Edits to a nanobody against acylphosphatase

The target was acylphosphatase from the Patescibacteria group.

Target sequence: MSEKQSELHCIVTGRVQGVAYRNFVQAIAVDLSIKGFVANLPDGSVEVLAQGEYGVLKVFKNHLQKGPTEARVGTIYEEWREPSKEFERFTIL

Starting nanobody, numbered sequentially along the chain: EVQLVESGGGLVQPGGSLRLSCTTSTSLSSLILMGWYRQAPGKQRELVASITRRGITDYADSMKGRFTISRDNARNTVFLEMNNLTTEDTAVYYCNAGRLSPSGKLYEYWGQGTQVTVSS

All structures were computed, and every effect on binding is a prediction drawn from them rather than a measurement.

The first mutant, R53W with K105Q, was predicted to weaken binding greatly relative to the starting nanobody, which served as the template. In the template, binder R53 in CDR2 hydrogen-bonded to target S33 and the backbone of target D31, while binder K105 in CDR3 lay against target E3. The mutant had no reliable bound position, possibly because both edits removed positive charge near acidic target residues.

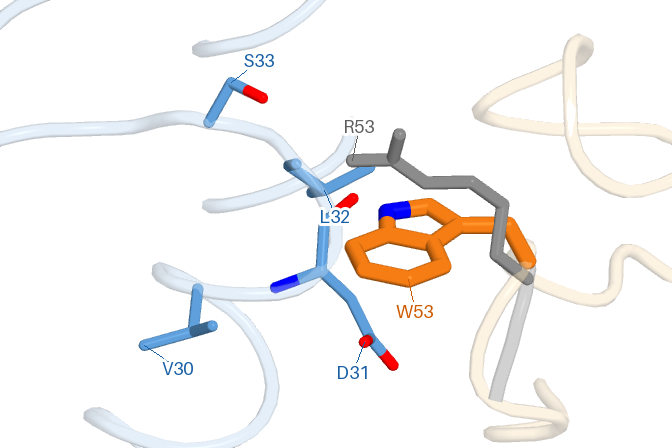
R53W overlaid on the template's pose, with the old side chain gray, the new one orange and target V30, D31, L32 and S33 blue. Here and below, any dashes link polar atoms that lie close in one sampled model; only those that persist from model to model count as bonds in the text.

With I56V and G104S, predicted affinity decreased sharply. Binder I56 had rested on target helix residues A27 and I28, and binder G104 had grazed target E3, Q5 and E53. The new contacts were uncertain, but the shorter valine may have covered the hydrophobic patch less well.

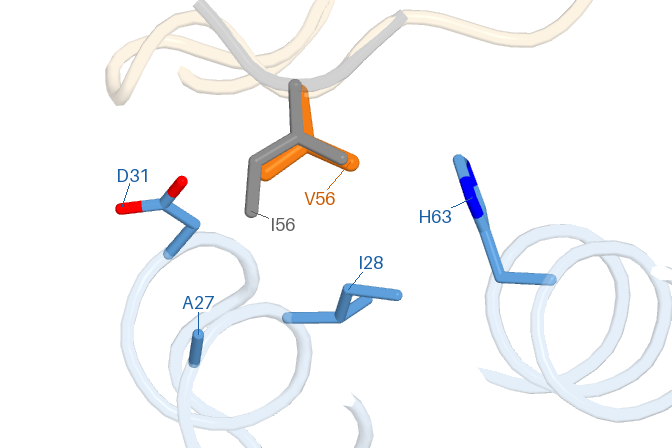
I56V superimposed on the template, near target A27, I28, D31 and H63.

Combining S103G and G104L made the nanobody far less likely to bind, by the model. Binder S103 had contacted target S2 and shared a backbone-to-backbone hydrogen bond with target E3. No dependable complex emerged. Glycine can make the same bond, but its flexibility may have loosened this part of CDR3.

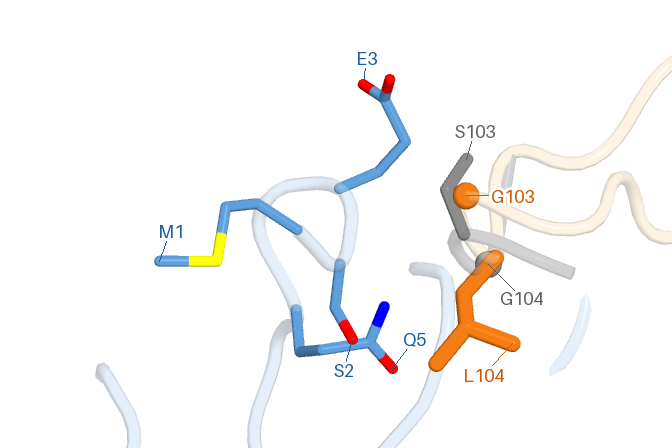
S103G and G104L in the template's pose, beside target M1, S2, E3 and Q5.

R53L with L106P was expected to reduce affinity substantially, and the mutant could not be placed with confidence. Leucine cannot make arginine's side-chain hydrogen bonds near target D31 and S33. Proline may also have distorted CDR3 where binder L106 had fitted against target E53 and V56.

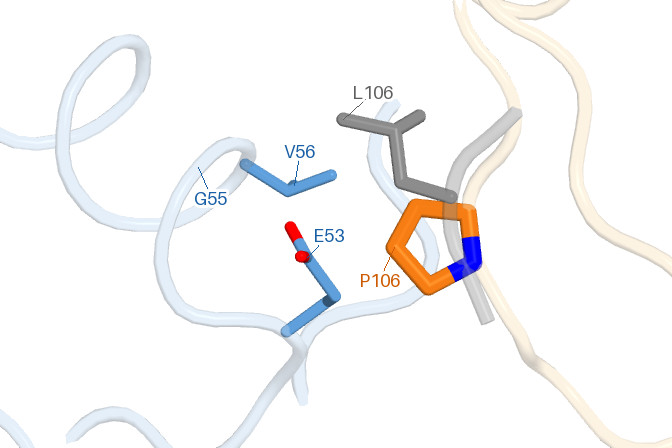
L106P overlaid on the template, next to target E53, G55 and V56.

The pair S103G and K105G was predicted to weaken binding. It removed the side chains that had met target S2 and E3, and left the binding geometry unresolved. The loss was smaller than with S103G and G104L, suggesting that K105G was the less disruptive partner.

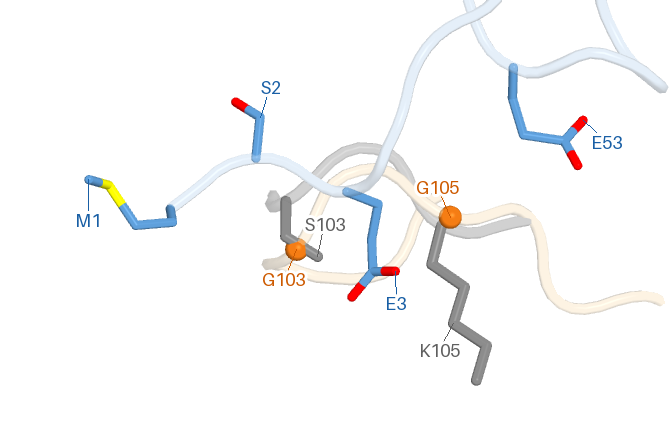
S103G and K105G in the template's pose, with target M1, S2, E3 and E53.

Y59D together with L106I decreased predicted affinity steeply. Binder Y59 in CDR2 had only brushed target K66, and although aspartate could in principle pair with that lysine, no convincing complex formed. Isoleucine branches closer to the backbone than leucine and may have fitted target E53 and V56 poorly.

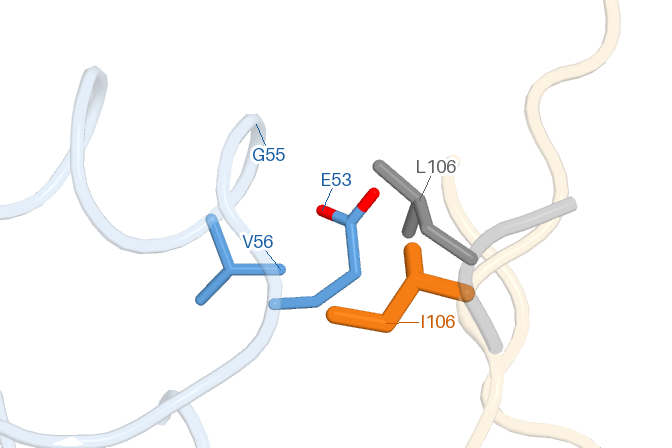
L106I superimposed on the template, beside target E53, G55 and V56.

A mutant carrying D58E and L106I was much less likely to bind, by the model. Binder D58 in CDR2 had leaned on target H63 and formed a salt bridge with target K66. Glutamate kept the charge with a longer reach, but its contacts could not be established. Two losses involving L106I cast suspicion on that edit without isolating it.

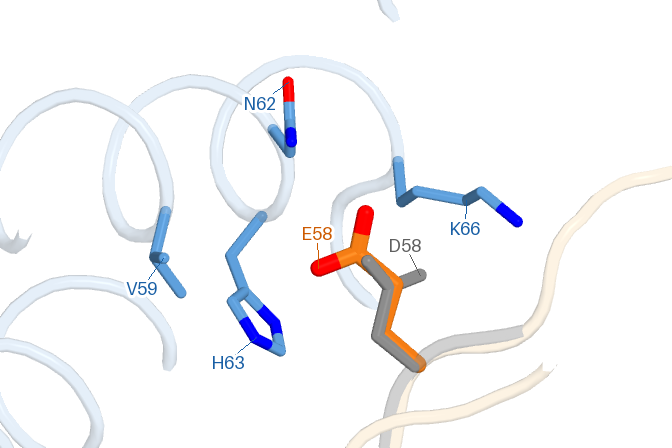
D58E overlaid on the template, near target V59, N62, H63 and K66.

Y59H and G104M left predicted affinity about unchanged, and the template was retained. Binder H59 gained a hydrogen bond from its backbone to target K66, while binder M104 only skimmed target E3, Q5 and E53, as glycine had. Position 104 could evidently accept a larger side chain in this pairing.

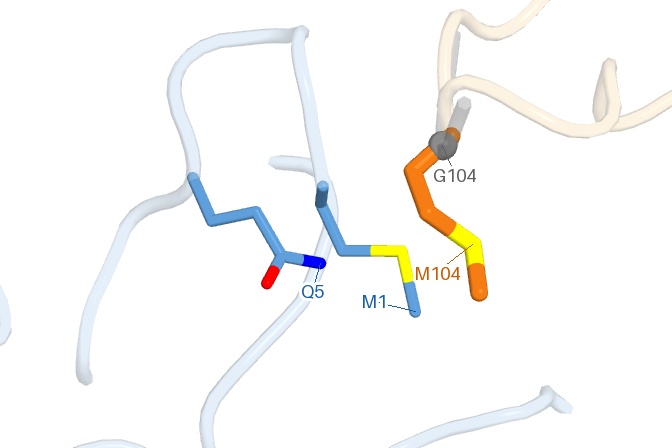
G104M with target M1 and Q5.

D58S combined with S103R was expected to reduce affinity markedly, and gave no trustworthy bound arrangement. Serine gave up the salt bridge to target K66 and offered little surface to target H63, which may have explained the loss. The arginine's effect near target S2 and E3 could not be separated out.

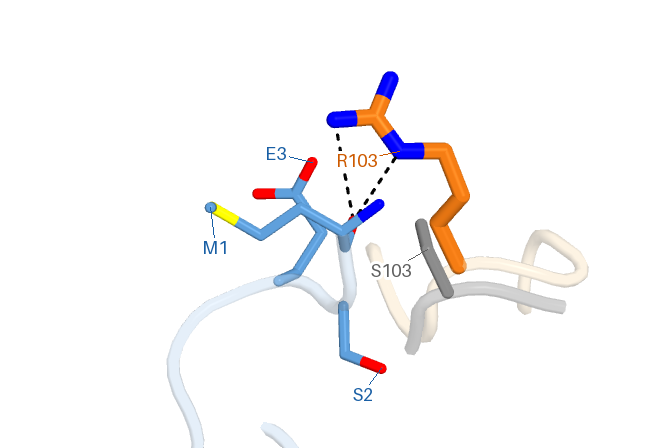
S103R beside target M1, S2 and E3.

With R53K and Y59K, the nanobody was about as likely to bind as the template, by the model, and neither edit was kept. Binder K53 lost arginine's hydrogen bonds and scarcely reached target D31, while the backbone of binder K59 bonded to target K66. Either these changes offset each other or the arginine's bonds mattered little.

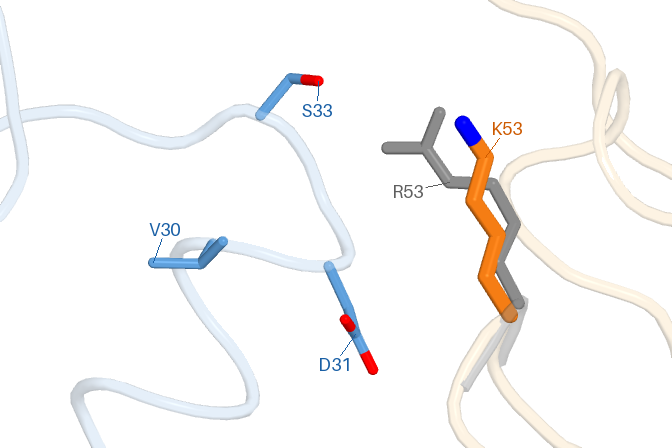
R53K near target V30, D31 and S33.

Predicted affinity decreased greatly with R54K and L100I. Binder R54 in CDR2 had pressed against target D31 and formed a salt bridge with it, and binder L100 in CDR3 had lightly touched target L32, S33, E53 and V56. The mutant's placement was uncertain. Lysine preserved the charge, so arginine's broad, hydrogen-bonding tip may have mattered, as may leucine's shape.

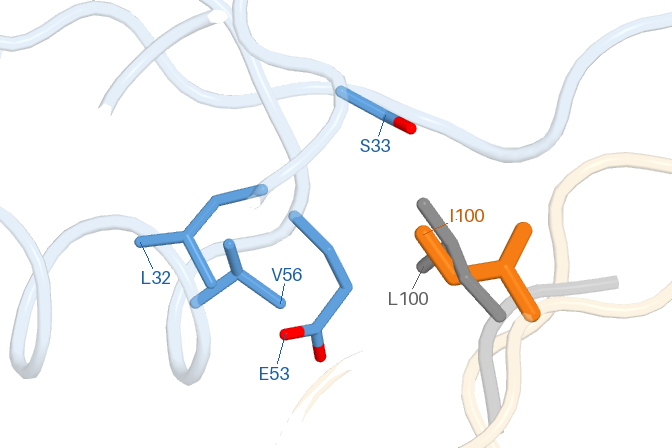
L100I in the template's pose, among target L32, S33, E53 and V56.

D58L with S103R was predicted to strengthen binding, and this mutant became the template. Binder L58 traded the salt bridge for packing against target N62, H63 and K66. Binder R103 kept the backbone hydrogen bond with target E3, and binder L100 settled against target E53. This mutant differed from the D58S and S103R mutant only at position 58, so leucine was clearly favored over serine, probably because it covered more of the target helix. Whether S103R itself helped remained unknown.

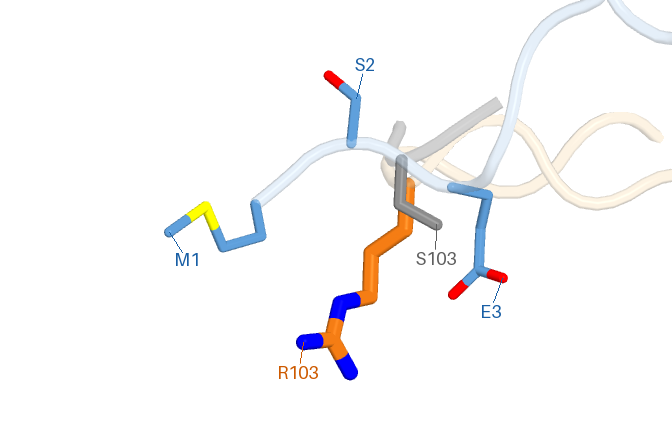
S103R with target M1, S2 and E3.

On the new template, L33G and R54I were expected to reduce affinity severely. Binder L33 in CDR1 had made hydrophobic contact with target L32 and V59, which glycine has no side chain to supply. Isoleucine likewise could not replace the salt bridge from binder R54 to target D31. Either loss might explain why no credible complex was found.

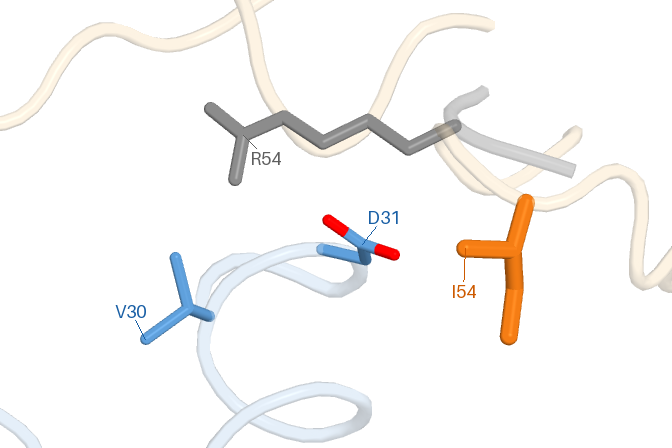
R54I beside target V30 and D31.

The edits I32F and L100F made binding far less likely, by the model. Binder I32 in CDR1 had made only glancing contact with target D31 and L32, and binder L100 had sat against target E53. The aromatic rings may have crowded this area, although their positions could not be reliably assigned.

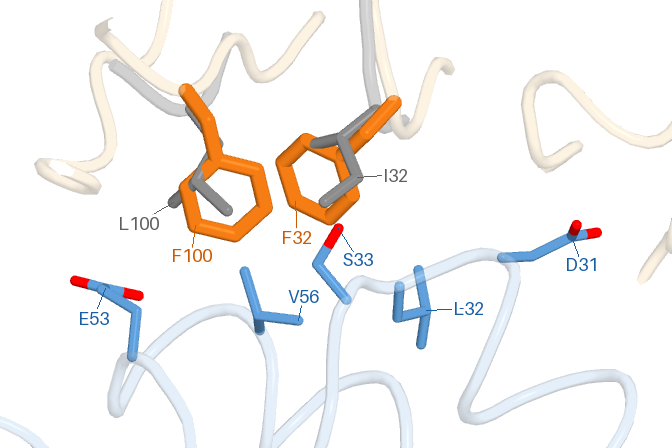
I32F and L100F overlaid on the template, with target D31, L32, S33, E53 and V56.

G104Y plus K105R was predicted to weaken binding greatly. Binder R105 stayed against target E3 and added a salt bridge to it, while binder Y104 merely brushed target S2, E3, Q5 and E53. Binder L100 lost its packing with target E53, hinting at a shift in CDR3, but the contacts did not readily explain so large a loss.

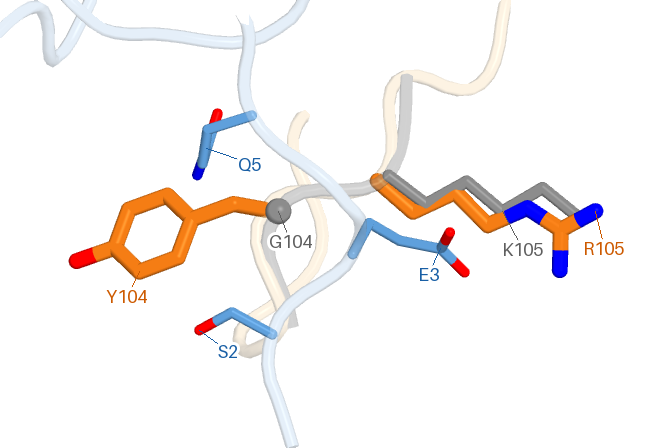
G104Y and K105R near target S2, E3 and Q5.

For I56K with L100I, predicted affinity decreased sharply, and no well-defined complex resulted. Lysine introduced a charge where isoleucine had met the nonpolar target A27 and I28, a probable mismatch. L100I, also present in an earlier large loss, may have disturbed the contact with target E53.

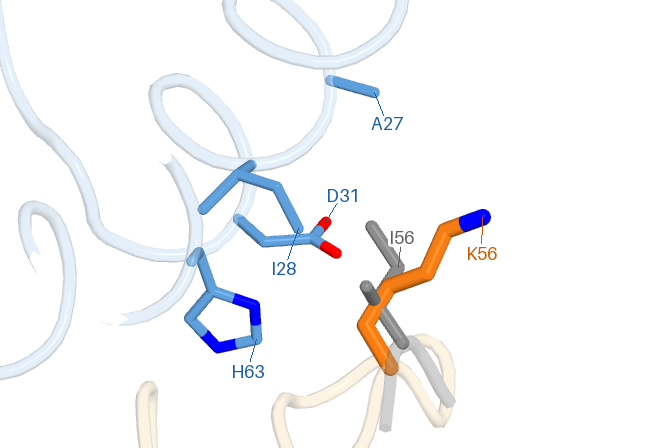
I56K beside target A27, I28, D31 and H63.

M34V with R53K was expected to enhance affinity, and both edits were carried forward. Binder position 34 in CDR1 had no persistent target contact before or after, and binder K53 exchanged arginine's hydrogen bonds for a faint touch on target D31. Neighboring binder R54 gained packing with target A27 and a backbone hydrogen bond to target D31, while binder L106 lost its packing with target G55. The edits may have acted indirectly by letting R54 seat better, but neither could be credited alone.

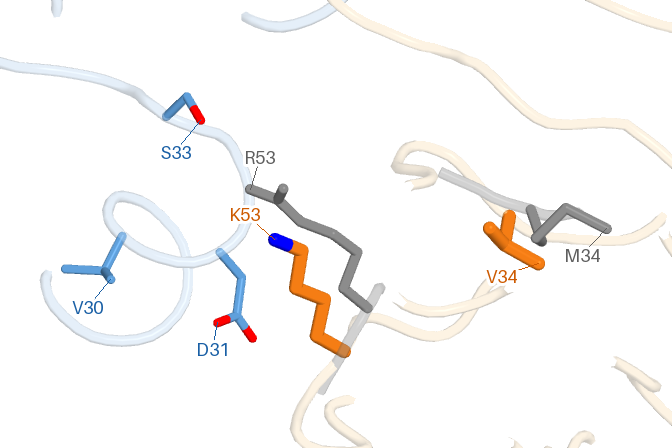
M34V and R53K with target V30, D31 and S33.

The best design carried M34V, R53K, D58L and S103R. By the model it was far more likely to bind than the starting nanobody, and its interface was predicted with moderate confidence.

Final sequence: EVQLVESGGGLVQPGGSLRLSCTTSTSLSSLILVGWYRQAPGKQRELVASITKRGITLYADSMKGRFTISRDNARNTVFLEMNNLTTEDTAVYYCNAGRLSPRGKLYEYWGQGTQVTVSS

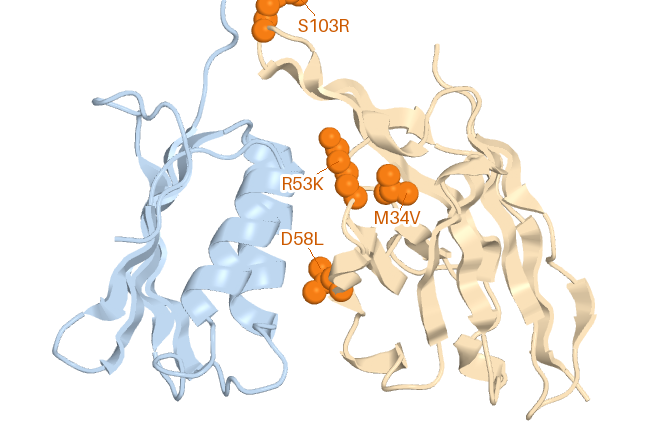
The whole final complex, with the target pale blue, the binder pale orange and the side chains that differ from the start as orange spheres.

Overall, the predictions favored aliphatic side chains against the target's helices: binder L33 on target V56 and V59, binder I56 on target A27 and I28, binder L58 on target N62, H63 and K66, and binder L106 on target V56 and nearby loop residue E53. Target D31 was best served by polar partners, with a hydrogen bond from binder T52 and a salt bridge from binder R54. Backbone hydrogen bonds joined binder T57 to target K66 and binder R103 to target E3, while the long, basic binder R103 and K105 lay along the target's N-terminus.

The predictions tolerated lysine at binder position 53, histidine or lysine at 59, and methionine at 104. They disfavored mutants that replaced binder L33, R54, I56, L100 or L106, even conservatively where that was tried, as well as those with a hydrophobic residue at 53, glycine at 103 or a substitute for K105. Because the edits came in pairs, each of these cautions applies more firmly to the combination tested than to a single residue.